# Mutating an antibody Fv against a homeodomain-like protein

The target is a homeodomain-like domain-containing protein from Bacilli.

Target sequence, whose residues take no prefix: MFPYRLILELQGEEERSLRSIAAMTHHSRQKVTEVIRLAEKRGLKCPLDEEMTDPWIEDFLYPEKKLEASGRHVIDFDYYRKMMPT

Starting Fv, with heavy (H:) and light (L:) chains each numbered sequentially: VH: EVQLQQSGPELVKPGASVKMSCKASGYISINMLINWVKQSHGKSLEWIGRILPVLGLTFYNQKFKGKATLTVDKSSRTAHMELRSLTSADSALYFCVRMPDPDDDEPTYWGQGTTVTVSS VL: DILLTQSPAILSVSPGERVSFSCRASQSIRKYLHWYQQRTNGSPRLVIKYASTLESGIPSRFSGSGSGTDFTLSINSVESEDIADYYCQQGHQSYYTFGGGTKLEIK

Structure prediction before any mutation:
């Protein structure tokens, strides 16, 4: 499982740099940066509650991934179809 | 544009529960978050918690765990907050809110508020 | 908890004057500080986000500055429509907090 909680705690509680976190967790700086920025965007910051496990955090940050894993029949097309036009 | 429409005022007795609603009009993204805020006697603002409506994921201000419960009704696309074991301290104006996002140009919006009055 | 202290409690100014609102955090919140306006009987409205970014639809007479612990909201020429309570809010932690508010009065 991708170490979402560990990454967020290293950034938020230990105040380590993105480069240091990437080195410590053995993940790309790009992926570490993406996770941290998305968590900030969605208001998920330290201290984290006990129930915020790596699966919980993944679902919170990437809900589309959860919906796709449960099959396309559970995706509400009206819900997504109304996203901003590009 | 998106607006948040909240249910009307509630007059309730101590010890009871109340459930209020918040419904977004217009476009709804799978990433939309709804926050809830309490305003006591026209002054103090307190953040209660946050819900991701598409999955029903929540987390709470520790102060409101056991007091507030955030849910969503998927069929009506309506978010709800329930307050239980009401006391006079729960008398307040309650807002649902979409708050600022660092990488999102979407405007914030606050519902009009739901007044809860707890009296015997 | 991160405490936000707003001062003064009341600002009383004449139309056209410059006014500044202060918000001080008990620990660094970097740039994660937002300012809201609440008129009598209204809902709060976002004015400034991330310390200094003007929200769409807010008049350019509003500005924000600061980072870390000391933040300022300014109105460079106060108009009567600006009569309201002003609140700061930190978004640095998942657990959001608000300041106690500053009331702006005209005259």
């Amino acid at each position: 499982m991708f170490p979402y909680r560990l990454i967020l705690e290293l950034q938020g509680e230990e105040e380590r740099s993105l480069r240091s976190i990437a080195a410590m967790t053995h993940h790309s700086r790009q992926k570490v940066t993406e996770v941290i920025r998305l968590a900030e965007k969605r208001g998920l910051k330290c201290p984290l509650d006990e129930e915020m496990t790596d699966p919980w955090i993944e679902d919170f940050l990437y809900p589309e991934k959860k919906l796709e894993a449960s099959g396309r029949h559970v995706i509400d097309f009206d819900y997504y179809r109304k996203m901003m036009p590009t | 544009e998106v607006q948040l429409q909240q249910s009307g005022p509630e007059l309730v007795k101590p010890g009871a529960s109340v459930k209020m609603s918040c419904k977004a009009s217009g476009y709804i993204s799978i990433n939309m978050l709804i926050n809830w805020v309490k305003q006591s006697h026209g002054k103090s603002l307190e953040w209660i918690g946050r819900i991701l409506p598409v999955l029903g994921l929540t987390f709470y201000n520790q102060k409101f765990k056991g007091k507030a419960t955030l849910t969503v009704d998927k069929s009506s696309r309506t978010a709800h907050m329930e307050l239980r074991s009401l006391t006079s301290a729960d008398s307040a104006l309650y807002f649902c809110v979409r708050m600022p996002d660092p990488d999102d140009d979407e405007p914030t919006y606050w519902g009009q508020g739901t007044t809860v009055t707890v009296s015997s | 908890d991160i405490l936000l202290t707003q001062s003064p409690a009341i600002l009383s100014v004449s139309p056209g004057e410059r006014v500044s609102f202060s918000c001080r955090a008990s620990q660094s919140i970097r740039k994660y500080l937002h300012w809201y306006q609440q008129r009598t009987n209204g809902s709060p409205r976002l004015v400034i986000k991330y310390a200094s970014t003007l929200e769409s639809g807010i008049p350019s007479r509003f500005s924000g500055s600061g980072s870390g612990t000391d933040f300022t909201l300014s109105i460079n020429s106060v108009e009567s429509e600006d009569i309201a309570d002003y609140y700061c809010q930190q978004g640095h932690q998942s657990y959001y907090t608000f300041g106690g508010g500053t009331k702006l009065e005209i005259k």

All structures and binding effects here come from a computer model, and none is measured.

## H:Y27E/H:N31T/H:E106K

Should this combination be avoided? Not necessarily; it is predicted to be neutral, and the starting design remains the incumbent, or best so far. H:Thr31 rests against Arg42 as the asparagine does, but lacks its backbone hydrogen bond, and H:Leu33 loses contact with Arg42. Neither new charge steadily touches the target, which may explain why they matter little.

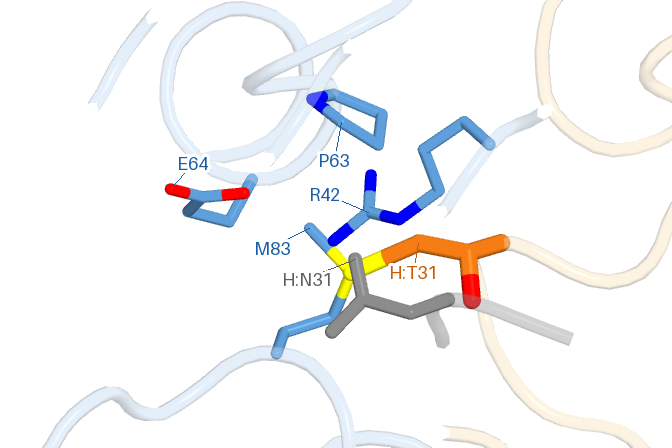
H:N31T, with the old side chain gray, the new one orange, and target Arg42, Pro63, Glu64 and Met83 blue. Dashes in these pictures mark polar contacts in a single prediction; some don't hold up in repeat predictions, and the text doesn't count them.

## H:Y27F/H:S29N/H:L57K

Would the Fv bind better or worse after these mutations? Worse, the prediction says. H:Leu57 lies against Trp56, Asp59 and Phe60, whereas lysine forms a salt bridge with Asp59 and leaves both rings. Since H:27 and H:29 hardly engage the target, the likely lesson is that this charge pair cannot replace hydrophobic packing.

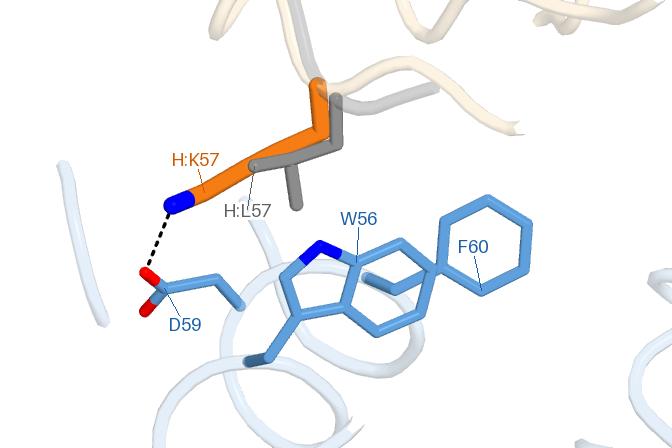
H:L57K with target Trp56, Asp59 and Phe60.

## H:N31T/H:P102V/L:G91S

Gain, loss or no change from this trio? A predicted gain, making it the incumbent. H:Thr31 trades its backbone hydrogen bond to Arg42 for contact with Pro63, while still touching Arg42. H:Val102 only grazes Lys41, where proline packs, and L:Ser91 keeps the backbone bond to Lys45. The salt bridge from L:Arg30 to Glu40 disappears. These contacts do not readily explain the gain.

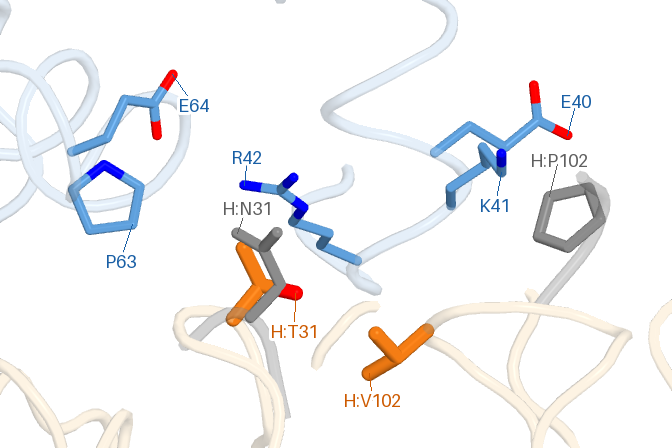
H:N31T/H:P102V with target Glu40, Lys41, Arg42, Pro63 and Glu64.

## H:T31D/H:L52F/L:Q93Y

This mutant and the incumbent bind about equally: true or false? False; it is predicted to bind far worse, and cannot be placed reliably on the target. In the incumbent, H:Leu52 meets Phe60 and Pro63, H:Thr31 meets Arg42 and Pro63, and L:Gln93 skims the Lys45 loop. Extra bulk and charge around Pro63 may spoil the fit.

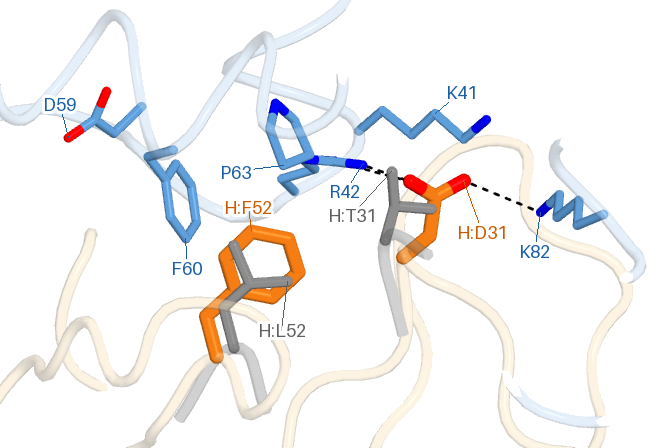
H:T31D/H:L52F with target Lys41, Arg42, Asp59, Phe60, Pro63 and Lys82.

## H:L33N/L:Y32F/L:S91D

Do these mutations make a better binder? No, a far worse one in the model, with no trustworthy binding position. Polar asparagine replaces the leucine lying against Arg42 and Phe60, while phenylalanine lacks the hydroxyl that L:Tyr32 offers Glu40. Aspartate adds charge where the L:91 backbone binds Lys45. Any of these could be responsible.

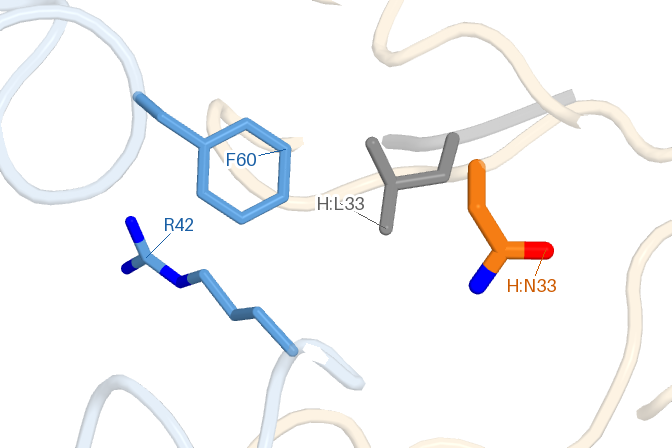
H:L33N laid onto the incumbent's pose, with target Arg42 and Phe60.

## H:I28N/H:L55F

What binding outcome is expected from this pair? Probably diminished binding. H:Asn28 adds backbone hydrogen bonds to Tyr79 and Arg81, but H:Phe55 exchanges Asp59 for Leu67 while keeping Pro63 and Lys66. H:Leu52 also comes away from Pro63, so the larger ring may disturb its neighbours more than the new bonds can repay.

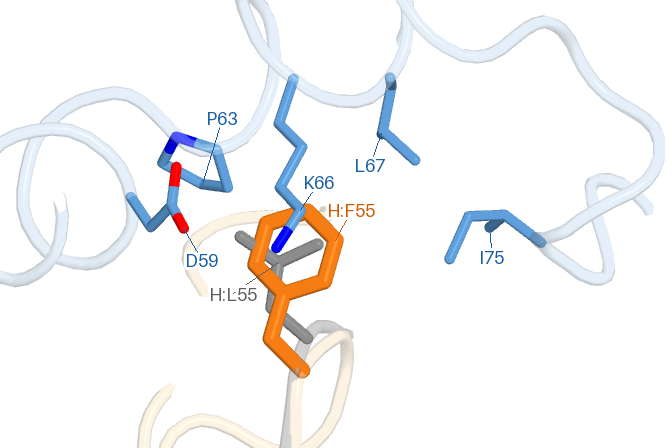
H:L55F with target Asp59, Pro63, Lys66, Leu67 and Ile75.

## H:L33F/H:F59L

Should this exchange be avoided? Yes, predicted binding drops. H:Phe59 covers Met52, Trp56 and Phe60, whereas leucine merely brushes the first two. H:Phe33 keeps Phe60 but loses Arg42, and H:Leu52 loses Phe60. A ring at H:33 apparently cannot stand in for the one covering this hydrophobic patch.

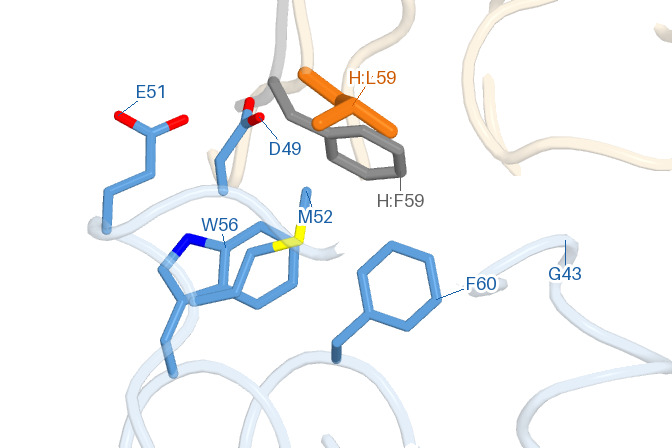
H:F59L with target Gly43, Asp49, Glu51, Met52, Trp56 and Phe60.

## H:I28L/H:P53R/H:L57P

Would binding be better or worse with these three? Far worse, as modelled. H:Leu28 loosens from Tyr79 and H:Leu33 leaves Arg42, yet H:Arg53 gains a salt bridge to Asp76 and H:Pro57 retains the leucine's partners. The contacts do not account for so large a drop. Removing one proline and adding another may strain CDR-H2, the second heavy-chain binding loop.

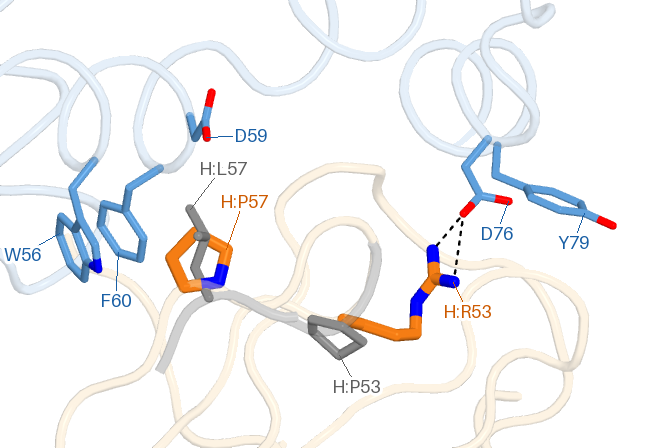
H:P53R/H:L57P with target Trp56, Asp59, Phe60, Asp76 and Tyr79.

## H:I28T/H:T31D/H:V54E

Is this a gain, a loss or no change? A large predicted loss, leaving the binding arrangement uncertain. The incumbent sets H:Ile28 against Tyr79 and H:Val54 against Leu67 and Tyr80, surfaces that probably suit polar replacements poorly. H:Asp31 might seem a partner for Arg42, but it would also bring charge beside nonpolar Pro63.

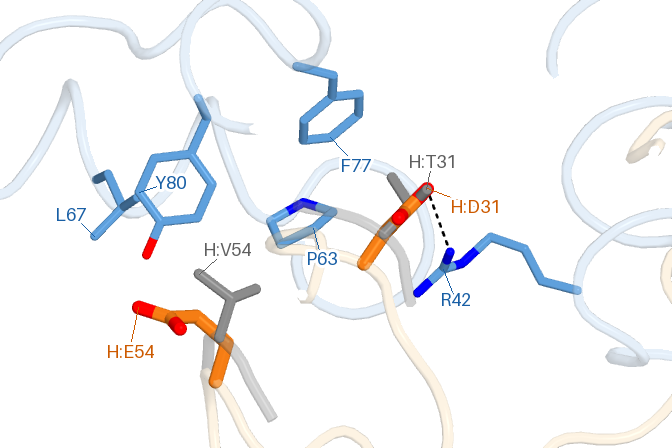
H:T31D/H:V54E with target Arg42, Pro63, Leu67, Phe77 and Tyr80.

## H:Y27I/H:L55D/L:S94D

Is it true that this mutant binds about as well as the incumbent? No; computed binding is far worse, and no dependable complex emerges. Aspartate at H:55 would give up leucine's packing with Pro63 and Lys66 and face the like charge of Asp59. At L:94 it cannot donate hydrogen bonds as the serine hydroxyl can, which may break the hold on the Gly43 and Lys45 backbone.

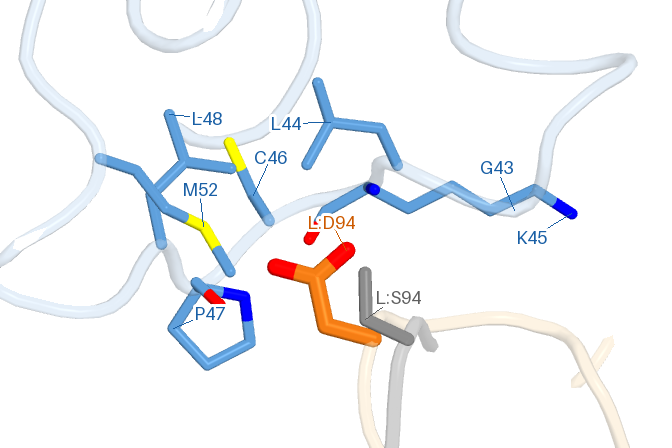
L:S94D laid onto the incumbent's pose, with target Gly43 through Leu48 and Met52.

## H:M32L/L:H92E

Does this pair improve the binder? No, it is predicted to weaken it. Neither residue at H:32 steadily meets the target, and L:Glu92, like histidine, only grazes Lys45. Salt bridges form from H:Lys65 to Glu51 and from L:Arg30 to Glu40, though that arginine also nears positive Lys45. The contacts offer no clear cause.

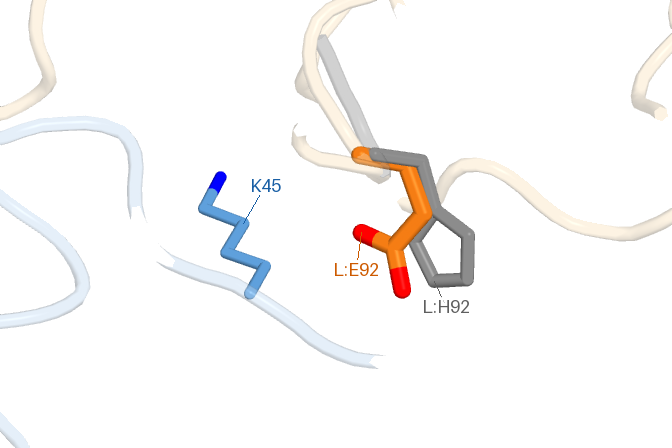
L:H92E with target Lys45.

## H:I28L/H:L55D/L:Y32S

What should we expect from these mutations? Probably much weaker binding, as the model finds no convincing placement. H:Asp55 again puts an acid where leucine meets Asp59, Pro63 and Lys66. Serine at L:32 is probably too short to reach Glu40, and H:Leu28 reshapes the side chain beside Tyr79. Their effects cannot be separated.

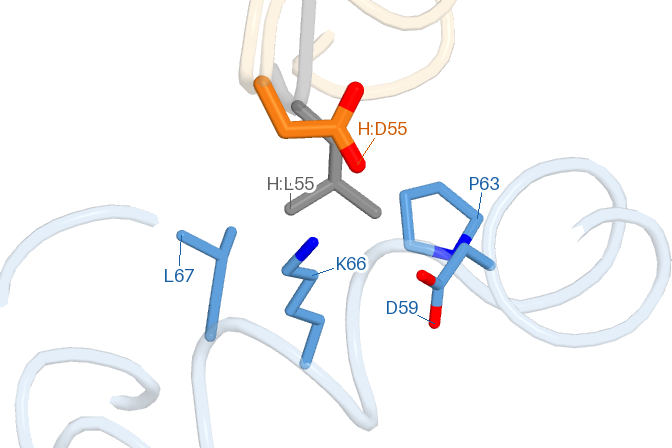
H:L55D with target Asp59, Pro63, Lys66 and Leu67.

## H:L33A/H:F59L/H:D101L

Is this a set to avoid? Yes, predicted binding falls sharply, and the complex is too uncertain to read. H:Leu33 and H:Phe59 both touch Phe60 in the incumbent, so shrinking them together plausibly uncovers that ring. H:D101L also removes a negative charge at the edge of Lys41.

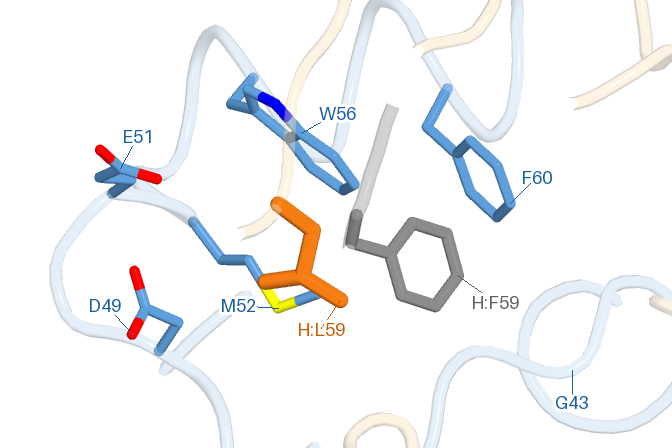
H:F59L beside target Gly43, Asp49, Glu51, Met52, Trp56 and Phe60.

## H:Y27D/H:T31W/H:F59L

Better or worse after these changes? Far worse in the prediction, and the Fv shifts on the target. H:Trp31 meets Asp76 instead of Arg42 and Pro63, H:Leu59 keeps only Met52, and H:Asp27 brushes Tyr79. H:Ile30 loses Glu64 and Leu67, and H:Leu57 loses Trp56. Too much bulk at H:31 and too little at H:59 may together unseat the binder.

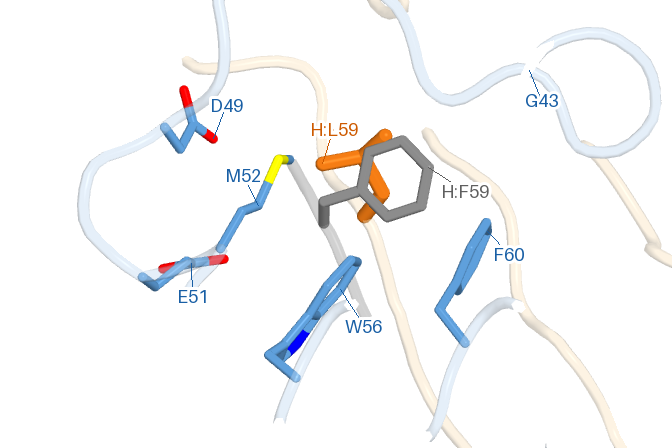
H:F59L shown with target Gly43, Asp49, Glu51, Met52, Trp56 and Phe60.

## H:I30A/H:V54Y/L:Q93G

Gain, loss or no change here? A computed loss. Alanine gives up H:Ile30's packing against Glu64 and Leu67, and H:Tyr54, despite its size, keeps Leu67 but loses Tyr80. Beside the new glycine, L:Ser94 switches a hydrogen bond from Gly43 to Cys46. Thinner packing around Leu67 is a plausible cause.

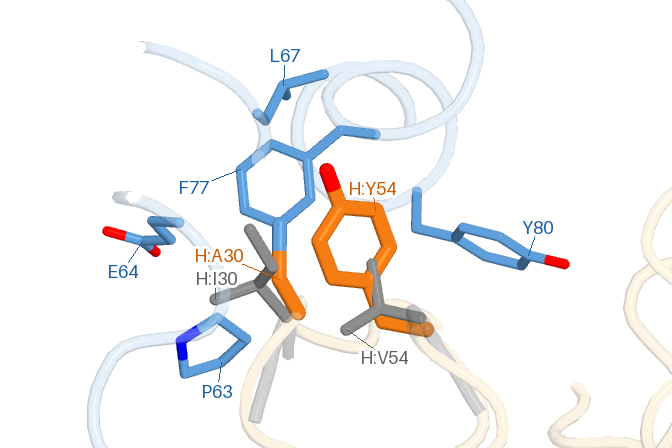
H:I30A/H:V54Y with target Pro63, Glu64, Leu67, Phe77 and Tyr80.

## H:R50Q/H:D101E

This mutant and the incumbent bind about equally: true or false? False; it is predicted to bind better and becomes the incumbent. Where H:Asp101 only grazes Lys41, the longer glutamate forms a salt bridge with Arg42. H:Thr31 also gains a backbone bond to Arg42. These may outweigh the hydrogen bond to Gly43 that H:Gln50 gives up, though neither mutation is tested alone.

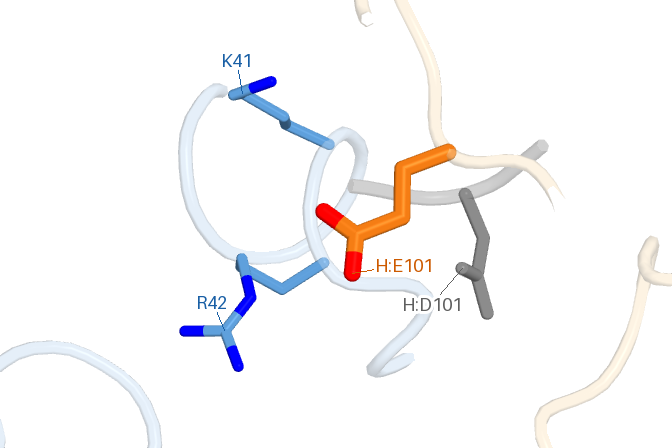
H:D101E with target Lys41 and Arg42.

## H:Q50R/H:P53L/L:H92E

Do these changes make a better binder? Yes, by prediction, and this mutant takes over as incumbent. Restored H:Arg50 bonds to the Gly43 backbone again, and L:Glu92 makes a backbone hydrogen bond to Lys45. H:Leu53 has no steady contact, but H:Leu52 and H:Phe59 now pack against Phe60, while contacts with Tyr79, Arg81 and Met83 fade. Central packing may matter more than those outer contacts. L:H92E also appears in an earlier losing pair, so its value may depend on context.

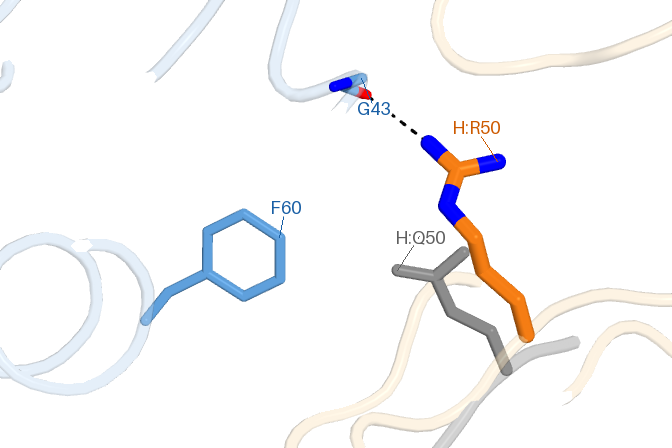
H:Q50R with target Gly43 and Phe60.

## H:M32D/H:T108S

What is the expected outcome of this pair? Probably unchanged binding, so the incumbent stays. Neither position steadily touches the target before or after, which may be why an acid is tolerated here. H:Leu52 loses Phe60, and H:Val102 and H:Asp103 lose backbone bonds to Lys41, without evident cost.

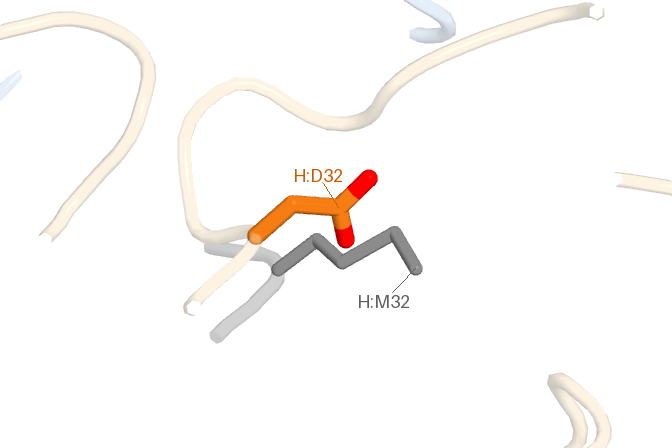
H:M32D, with no target residue close enough to draw.

## What this target wants

The best design carries H:N31T/H:P53L/H:D101E/H:P102V/L:G91S/L:H92E. Its interface is confidently modelled, and it is predicted to bind far better than the starting Fv.

Its sequence is: VH: EVQLQQSGPELVKPGASVKMSCKASGYISITMLINWVKQSHGKSLEWIGRILLVLGLTFYNQKFKGKATLTVDKSSRTAHMELRSLTSADSALYFCVRMPEVDDDEPTYWGQGTTVTVSS VL: DILLTQSPAILSVSPGERVSFSCRASQSIRKYLHWYQQRTNGSPRLVIKYASTLESGIPSRFSGSGSGTDFTLSINSVESEDIADYYCQQSEQSYYTFGGGTKLEIK

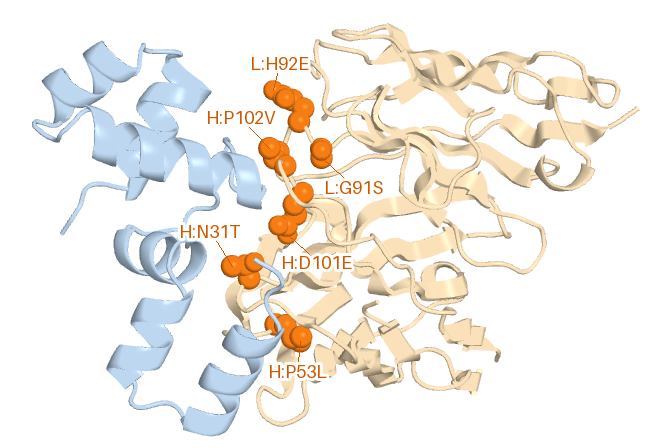
The final complex, with the target pale blue, the binder pale orange and side chains that differ from the start as orange spheres.

The predictions favor a hydrophobic heavy-chain surface over target Trp56, Phe60, Pro63 and Leu67. That means an aromatic ring at H:59, leucines at H:33, H:52, H:55 and H:57, and branched aliphatic side chains at H:30 and H:54. A small, uncharged residue suits H:31, beside Arg42.

Around this patch, they favor hydrogen bonds to the target's loop: H:Arg50 and L:Ser94 reach its backbone, while the backbones of L:91 and L:92 hold Lys45. L:Tyr32 and L:Arg30 engage Glu40, and H:Lys65 and L:Tyr95 engage Asp49. Glutamate at H:101 accompanies a predicted gain, although its salt bridge to Arg42 is not among the final design's steady contacts.

Because mutations come in groups, the warnings are inferences. The predictions disfavor shrinking H:Phe59 or H:Ile30, placing rings at H:31, H:33, H:52, H:54 or H:55, and putting lysine or proline at H:57. They most strongly disfavor combinations with acids at H:31, H:54, H:55, L:91 or L:94. A new polar contact looks most promising when the hydrophobic cover stays largely intact.